The target is an SCP-2 sterol transfer family protein from Bacteroidota.

Target sequence: MSEITEIEKPSEILKTVDEVIASMQYRFHPENCTNLKAIYQWQLKNPDRNFYISIDCGTFQITEGEHPSPNVTVETDTEVYLKLVNGQMKDVIAVVTGKLRVRGSISTAQKLNRIFI

Starting binder: SEEAEEEFEELVDEFEELARENGGNPWVDAVRAQRGGPEEEEFESEEALEVGRRYKSIFDRMRAVLAQ

Every structure and every effect on binding described here comes from a computational prediction, and none has been measured.

What happens when the starting binder takes V12T, W27F, R35F and R63A? Predicted affinity falls sharply, and the binder has no reliable placement on the target. Its Trp27 and Arg35, both in helix 2, had hydrogen-bonded to the target's Asn113 and to the backbone of Val102 and Gly104, respectively. Phenylalanine can do neither job, although with four substitutions the cause is uncertain.

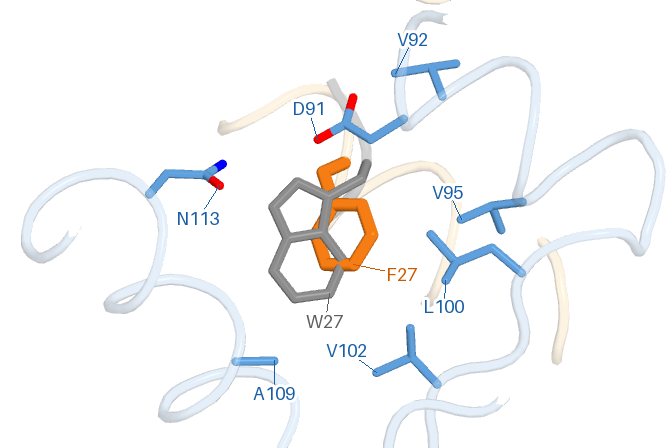
W27F beside the target's Asp91, Val102 and Asn113, with the old side chain gray, the new one orange and target residues blue. The close-ups each come from a single predicted structure, whose polar contacts are dashed; the description keeps to bonds found in a majority of the models.

How do R32Q, Q34R and R63D fare? They are predicted to weaken binding greatly, leaving the docking uncertain. The binder's Arg32 had rested against the target's Ile106 and hydrogen-bonded to Gln110, while its Gln34 bonded to the backbone of the target's Val95. A shorter glutamine at 32 may not reach as well, but that substitution is not tested alone.

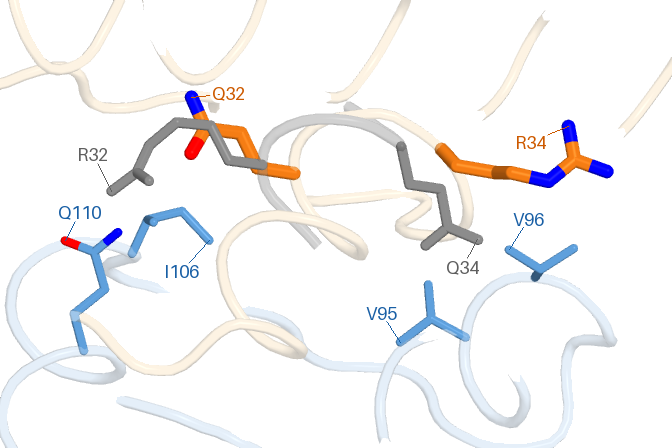
Q34R and R32Q with the target's Val95, Ile106 and Gln110.

What about F8V, F15W and V31F? Predicted affinity drops steeply. In the binder's helix 1, Val8 only grazes the target's Ile93, where phenylalanine covered both Ile93 and Val96. The binder's Phe31 misses the target's Val95, and its Arg35 loses the backbone hydrogen bonds. A ring at 31 may be too bulky to let helix 2 settle.

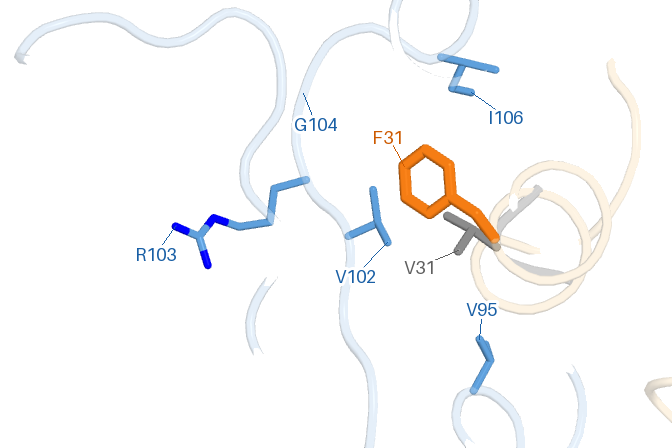
V31F among the target's Val95, Val102 and Ile106.

Where do W27L, E40P and F43D lead? They are predicted to strengthen binding, and this design becomes the baseline. Leu27 keeps the tryptophan's contact with the target's Asp91 but gives up Val102, Ala109 and Asn113. The binder's loop positions 40 and 43 make no lasting contact before or after, yet its Glu39 now reaches the target's Ile106 and its Leu66 reaches Thr97. A smaller residue at 27 or a reshaped loop could be improving the fit.

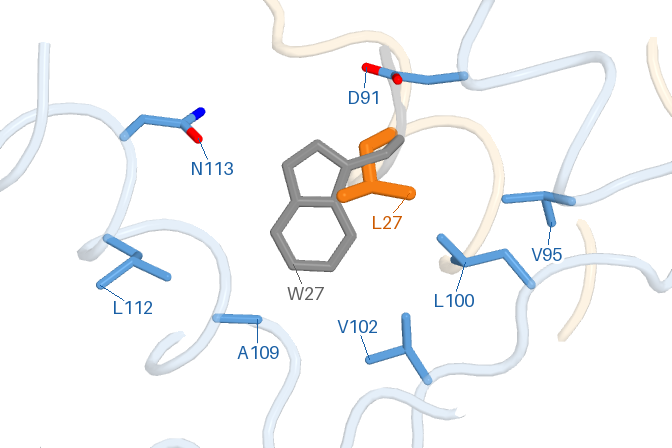
W27L with the target's Asp91, Val102, Ala109 and Asn113.

What do V28I and R63E do to the new baseline? Predicted affinity rises, and both are carried forward. In helix 2, Ile28 keeps valine's contact with the target's Gln110 and adds Ala109, plausibly because its extra carbon fills a small gap. In helix 3, Glu63 only brushes the target's Val96, which arginine had leaned against.

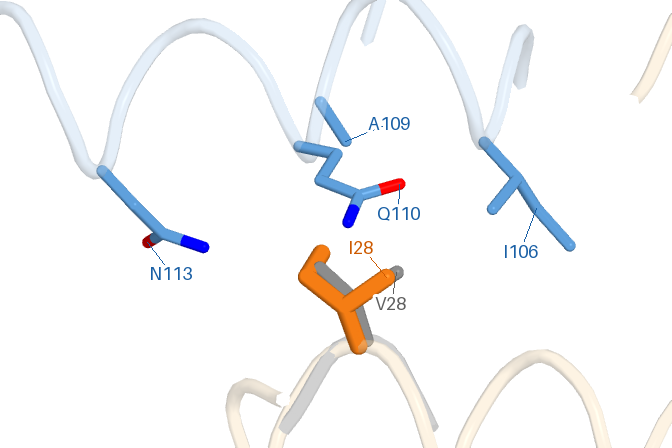
V28I near the target's Ala109 and Gln110.

How does the binder respond to E2P and V31I? Binding is predicted to weaken markedly. Ile31 still meets the target's Val95 and Val102 but loses Ile106, while position 2 stays clear of the interface. The larger side chain may shift helix 2, or proline may affect the start of helix 1, but so small a change in contacts hardly explains the drop.

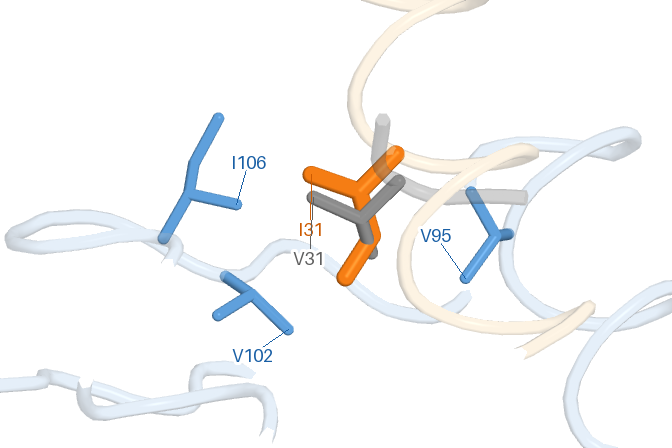
V31I with the target's Val95, Val102 and Ile106.

What comes of L27F and I28L? Predicted affinity falls a long way, with no dependable bound arrangement. The binder's Leu27 had touched the target's Asp91, and its Ile28 had touched Ala109 and Gln110. Both replacements are hydrophobic, so side-chain shape is a likelier cause than polarity.

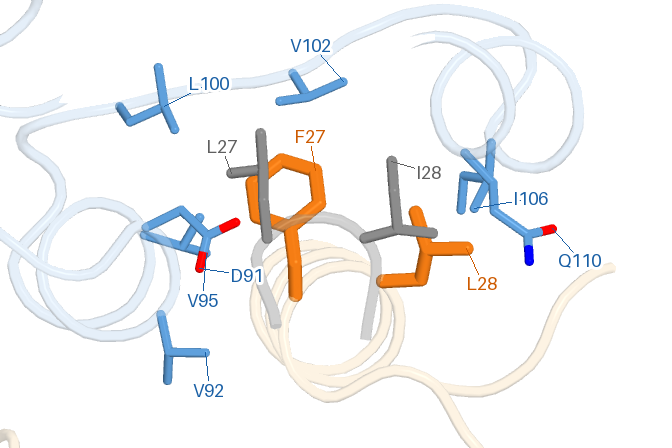
L27F and I28L with the target's Asp91, Val95 and Gln110.

And A30M, V31F and L66A together? They are predicted to weaken binding severely, and the binder's position becomes unclear. Its Ala30 and Val31 had sat against the target's Val95 and nearby hydrophobic residues, where larger side chains could cause crowding. Alanine at 66 also removes most of a side chain that reached the target's Val96 and Thr97.

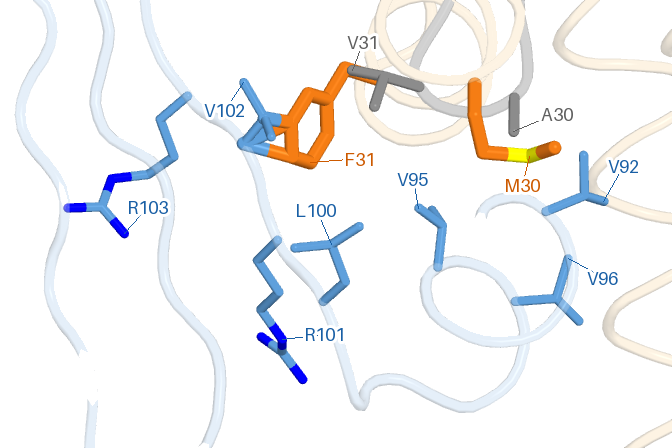
V31F and A30M beside the target's Val92, Val95 and Val102.

What is the effect of E63V and L66M in helix 3? Predicted affinity is essentially unchanged, and the baseline stays. Met66 covers the target's Val96 and Thr97 as leucine did, and Val63, like glutamate, only skims Val96. Methionine seems similar enough to leucine in size and character to serve here.

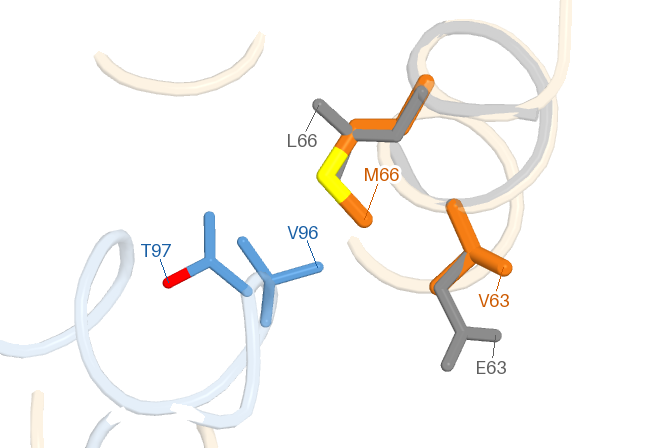
L66M and E63V with the target's Val96 and Thr97.

How do F15M, R32N and M62G play out? Predicted affinity plunges, and no trustworthy docking emerges. The binder's Phe15 and Met62 had both touched the target's Val92, and glycine removes one of those side chains while tending to destabilize helices. Asparagine at 32 may also be too short to bridge the target's Ile106 and Gln110.

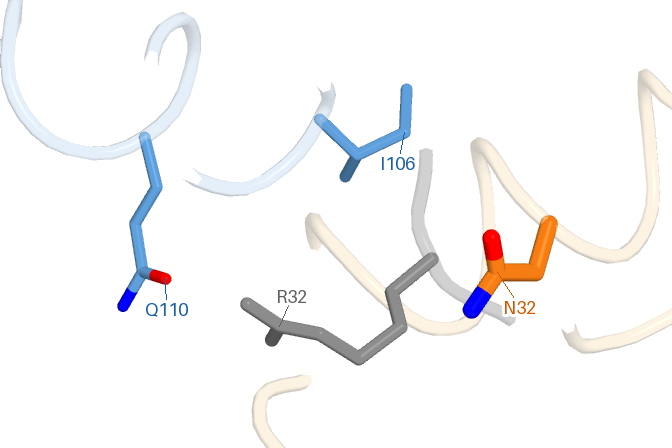
R32N with the target's Ile106 and Gln110.

What follows from N25S and D29A? They are predicted to strengthen binding and join the baseline. In the loop before helix 2, Ser25 hydrogen-bonds to the target's Asn113, which the previous baseline's asparagine merely touched. Position 29 makes no lasting contact either way, though alanine generally suits a helix better than aspartate. Either could contribute to the gain, which comes despite the binder's Val31 losing the target's Val95.

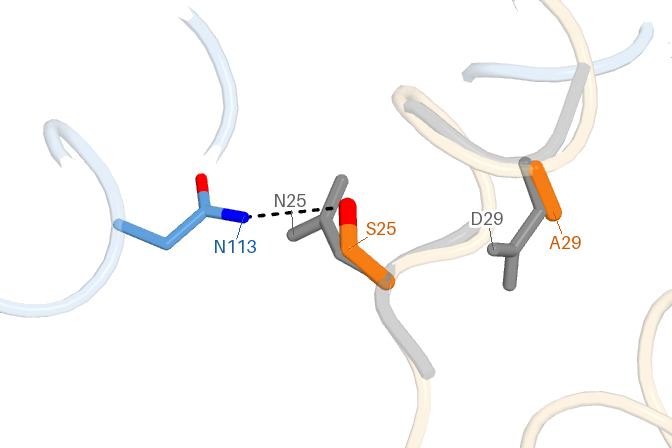
N25S and D29A with the target's Asn113.

What happens with F8Y, P26R, L27V and A30D? Binding is predicted to weaken drastically, without a credible placement on the target. The binder's Ala30 had faced the target's Val92 and Val95, so aspartate would put a charge against a hydrophobic surface. That is a plausible cost, but losing Pro26 or altering the contacts at 8 and 27 could also matter.

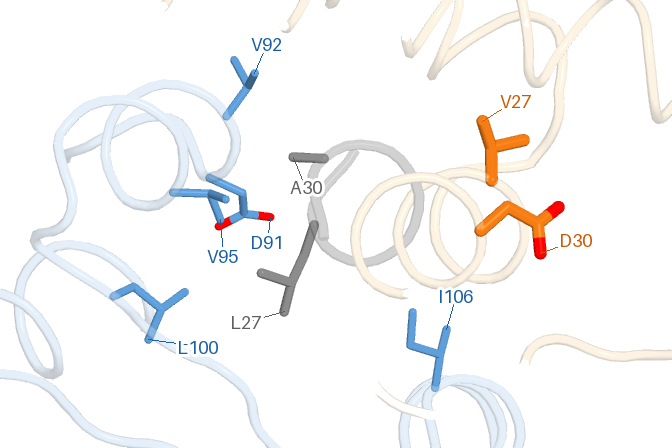
L27V and A30D near the target's Asp91, Val92 and Val95, with the variant laid onto the earlier design's pose.

What about V31I, Q34R, E39D and E44P? Predicted affinity rises, and all four enter the baseline. Ile31 keeps valine's contacts with the target's Val102 and Ile106, and Arg34 keeps glutamine's bond to the Val95 backbone. In the binder's loop, Asp39 adds a hydrogen bond to the backbone of the target's Ile106, and Glu42 now touches that residue too. Pro44 stays off the target but may stiffen the loop. V31I and Q34R each appeared in a poor variant earlier, so their effects may depend on what accompanies them.

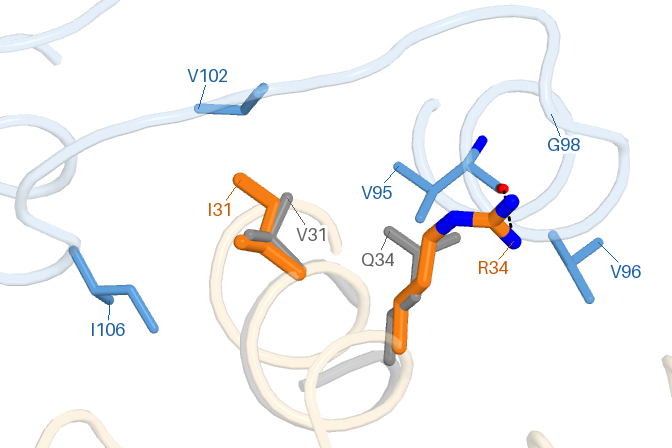
V31I and Q34R with the target's Val95, Val102 and Ile106.

Where do R35I, E42D, E63Q and L66V take the design? Predicted affinity falls heavily. Ile35 still touches the target's Ile106, but its side chain cannot replace arginine's hydrogen bonds to the Val102 and Gly104 backbone. The binder's Asp39 and Asp42 no longer rest against Ile106, and its Val66 loses the target's Val96. The lost bonds are a likely factor among several.

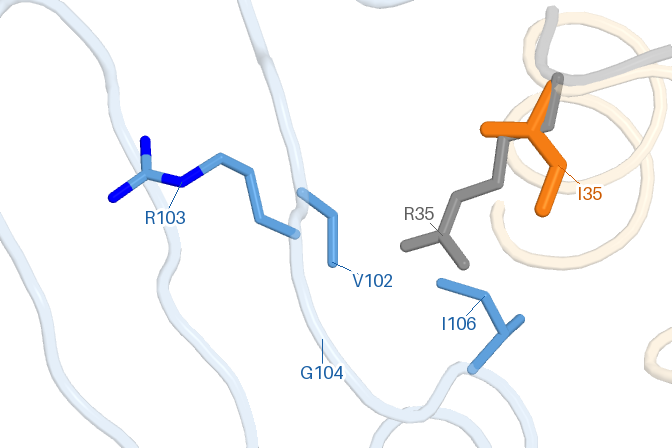
R35I beside the target's Val102, Gly104 and Ile106.

How do V12M and D39Y fare? They are predicted to weaken binding substantially. Met12 adds the target's Val92 to valine's Ile93 contact, but Tyr39 lacks aspartate's bond to the Ile106 backbone. Other contacts form, while the binder's Phe8, Glu16 and Ile28 lose the target's Val96, Lys90 and Ala109, respectively. The added bulk may be nudging the binder out of position.

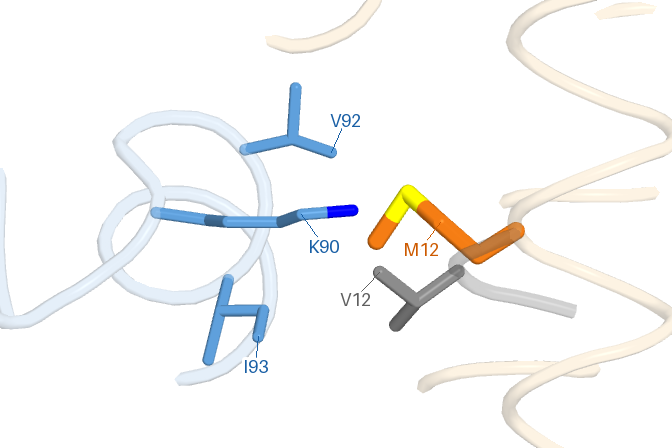
V12M with the target's Lys90, Val92 and Ile93.

What do F8L and E42Y do? Predicted affinity falls. Leu8 holds the target's Ile93 but not Val96, and Tyr42 loses glutamate's contact with Ile106. The binder's Glu41 gains a hydrogen bond to the target's Ser107, but its Arg32 and Asp39 lose theirs to Gln110 and the Ile106 backbone.

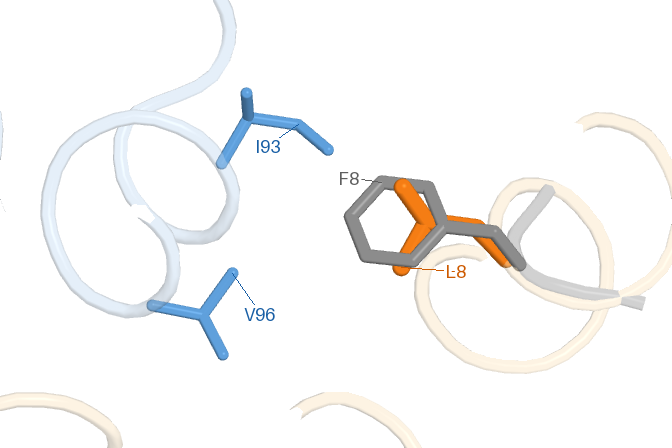
F8L with the target's Ile93 and Val96.

And if F8L comes with F59Y? Predicted affinity holds about level, so the baseline is kept. Leu8 again loses the target's Val96, and Tyr59 in helix 3 retains Val96 but not Val95. The binder's Glu41 again bonds to the target's Ser107, this time with the other hydrogen bonds intact. This suggests that E42Y drove the previous decline, unless Tyr59 is compensating for Leu8.

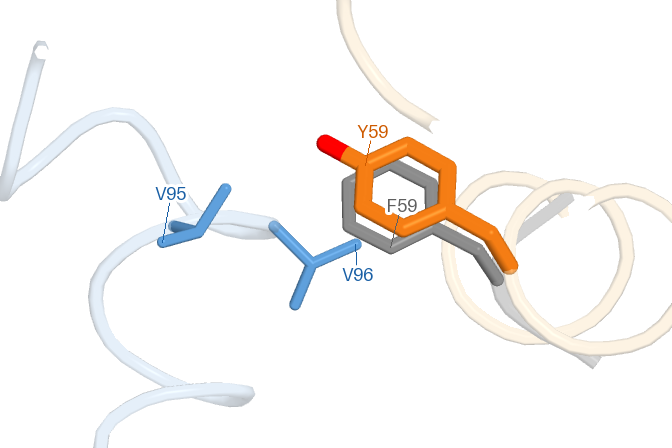
F59Y with the target's Val95 and Val96.

What results from F15E and E63M? Binding is predicted to weaken greatly, even though Met63 now lies against the target's Val96 and Thr97. Glu15 makes only glancing contact with the target's Val92, and the binder's Phe8, Val12 and Glu16 lose Val96, Ile93 and Lys90, respectively. Replacing a hydrophobic ring with a charge probably unsettles helix 1.

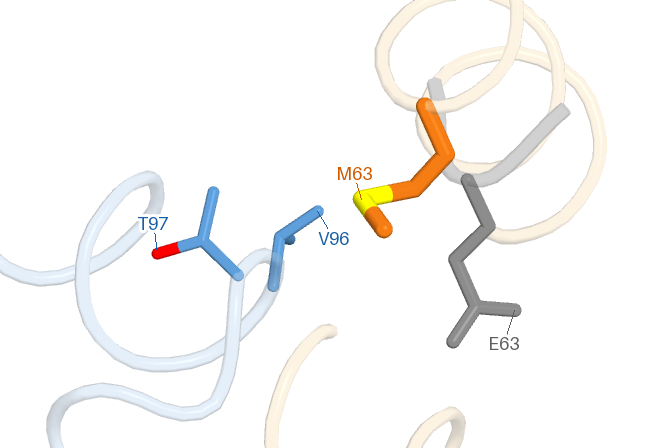
E63M with the target's Val96 and Thr97.

The best design is the baseline reached with V31I, Q34R, E39D and E44P, which also carries W27L, E40P, F43D, V28I, R63E, N25S and D29A. Its modelled interface is confident, and its predicted binding is far stronger than the starting binder's.

Final binder: SEEAEEEFEELVDEFEELARENGGSPLIAAIRARRGGPDPEEDPSEEALEVGRRYKSIFDRMEAVLAQ

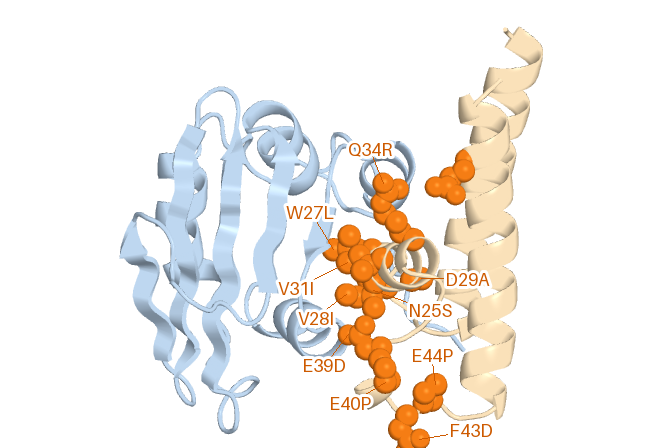
The whole final complex, with the target pale blue, the binder pale orange and side chains that differ from the start as orange spheres.

The predictions favor hydrophobic cover for the target's helical patch of Val92, Ile93, Val95 and Val96, supplied by the binder's Phe8, Val12, Phe15, Ala30, Phe59, Met62 and Leu66. Leucine at 8, tyrosine at 59 and methionine at 66 appear tolerable. Along helix 2, the favored side chains are aliphatic: leucine at 27, isoleucine at 28 against the target's Ala109 and Gln110, and valine or isoleucine at 31 against Val102 and Ile106.

Around these, the models favor polar groups with the reach to hydrogen-bond. The binder's Arg32 bonds to the target's Gln110, while its Arg34, Arg35 and Asp39 bond to the target's backbone at Val95, at Val102 and Gly104, and at Ile106, respectively. The binder's Glu42 also touches Ile106, and its Asp13 and Glu16 form salt bridges with the target's Lys90.

The predictions argue against phenylalanine at 27 or 31, bulk at 30, acidic residues at 15 or 30, tyrosine at 39 or 42, and replacing the arginines at 32 and 35. Each was tried alongside other substitutions, so these cautions remain inferences.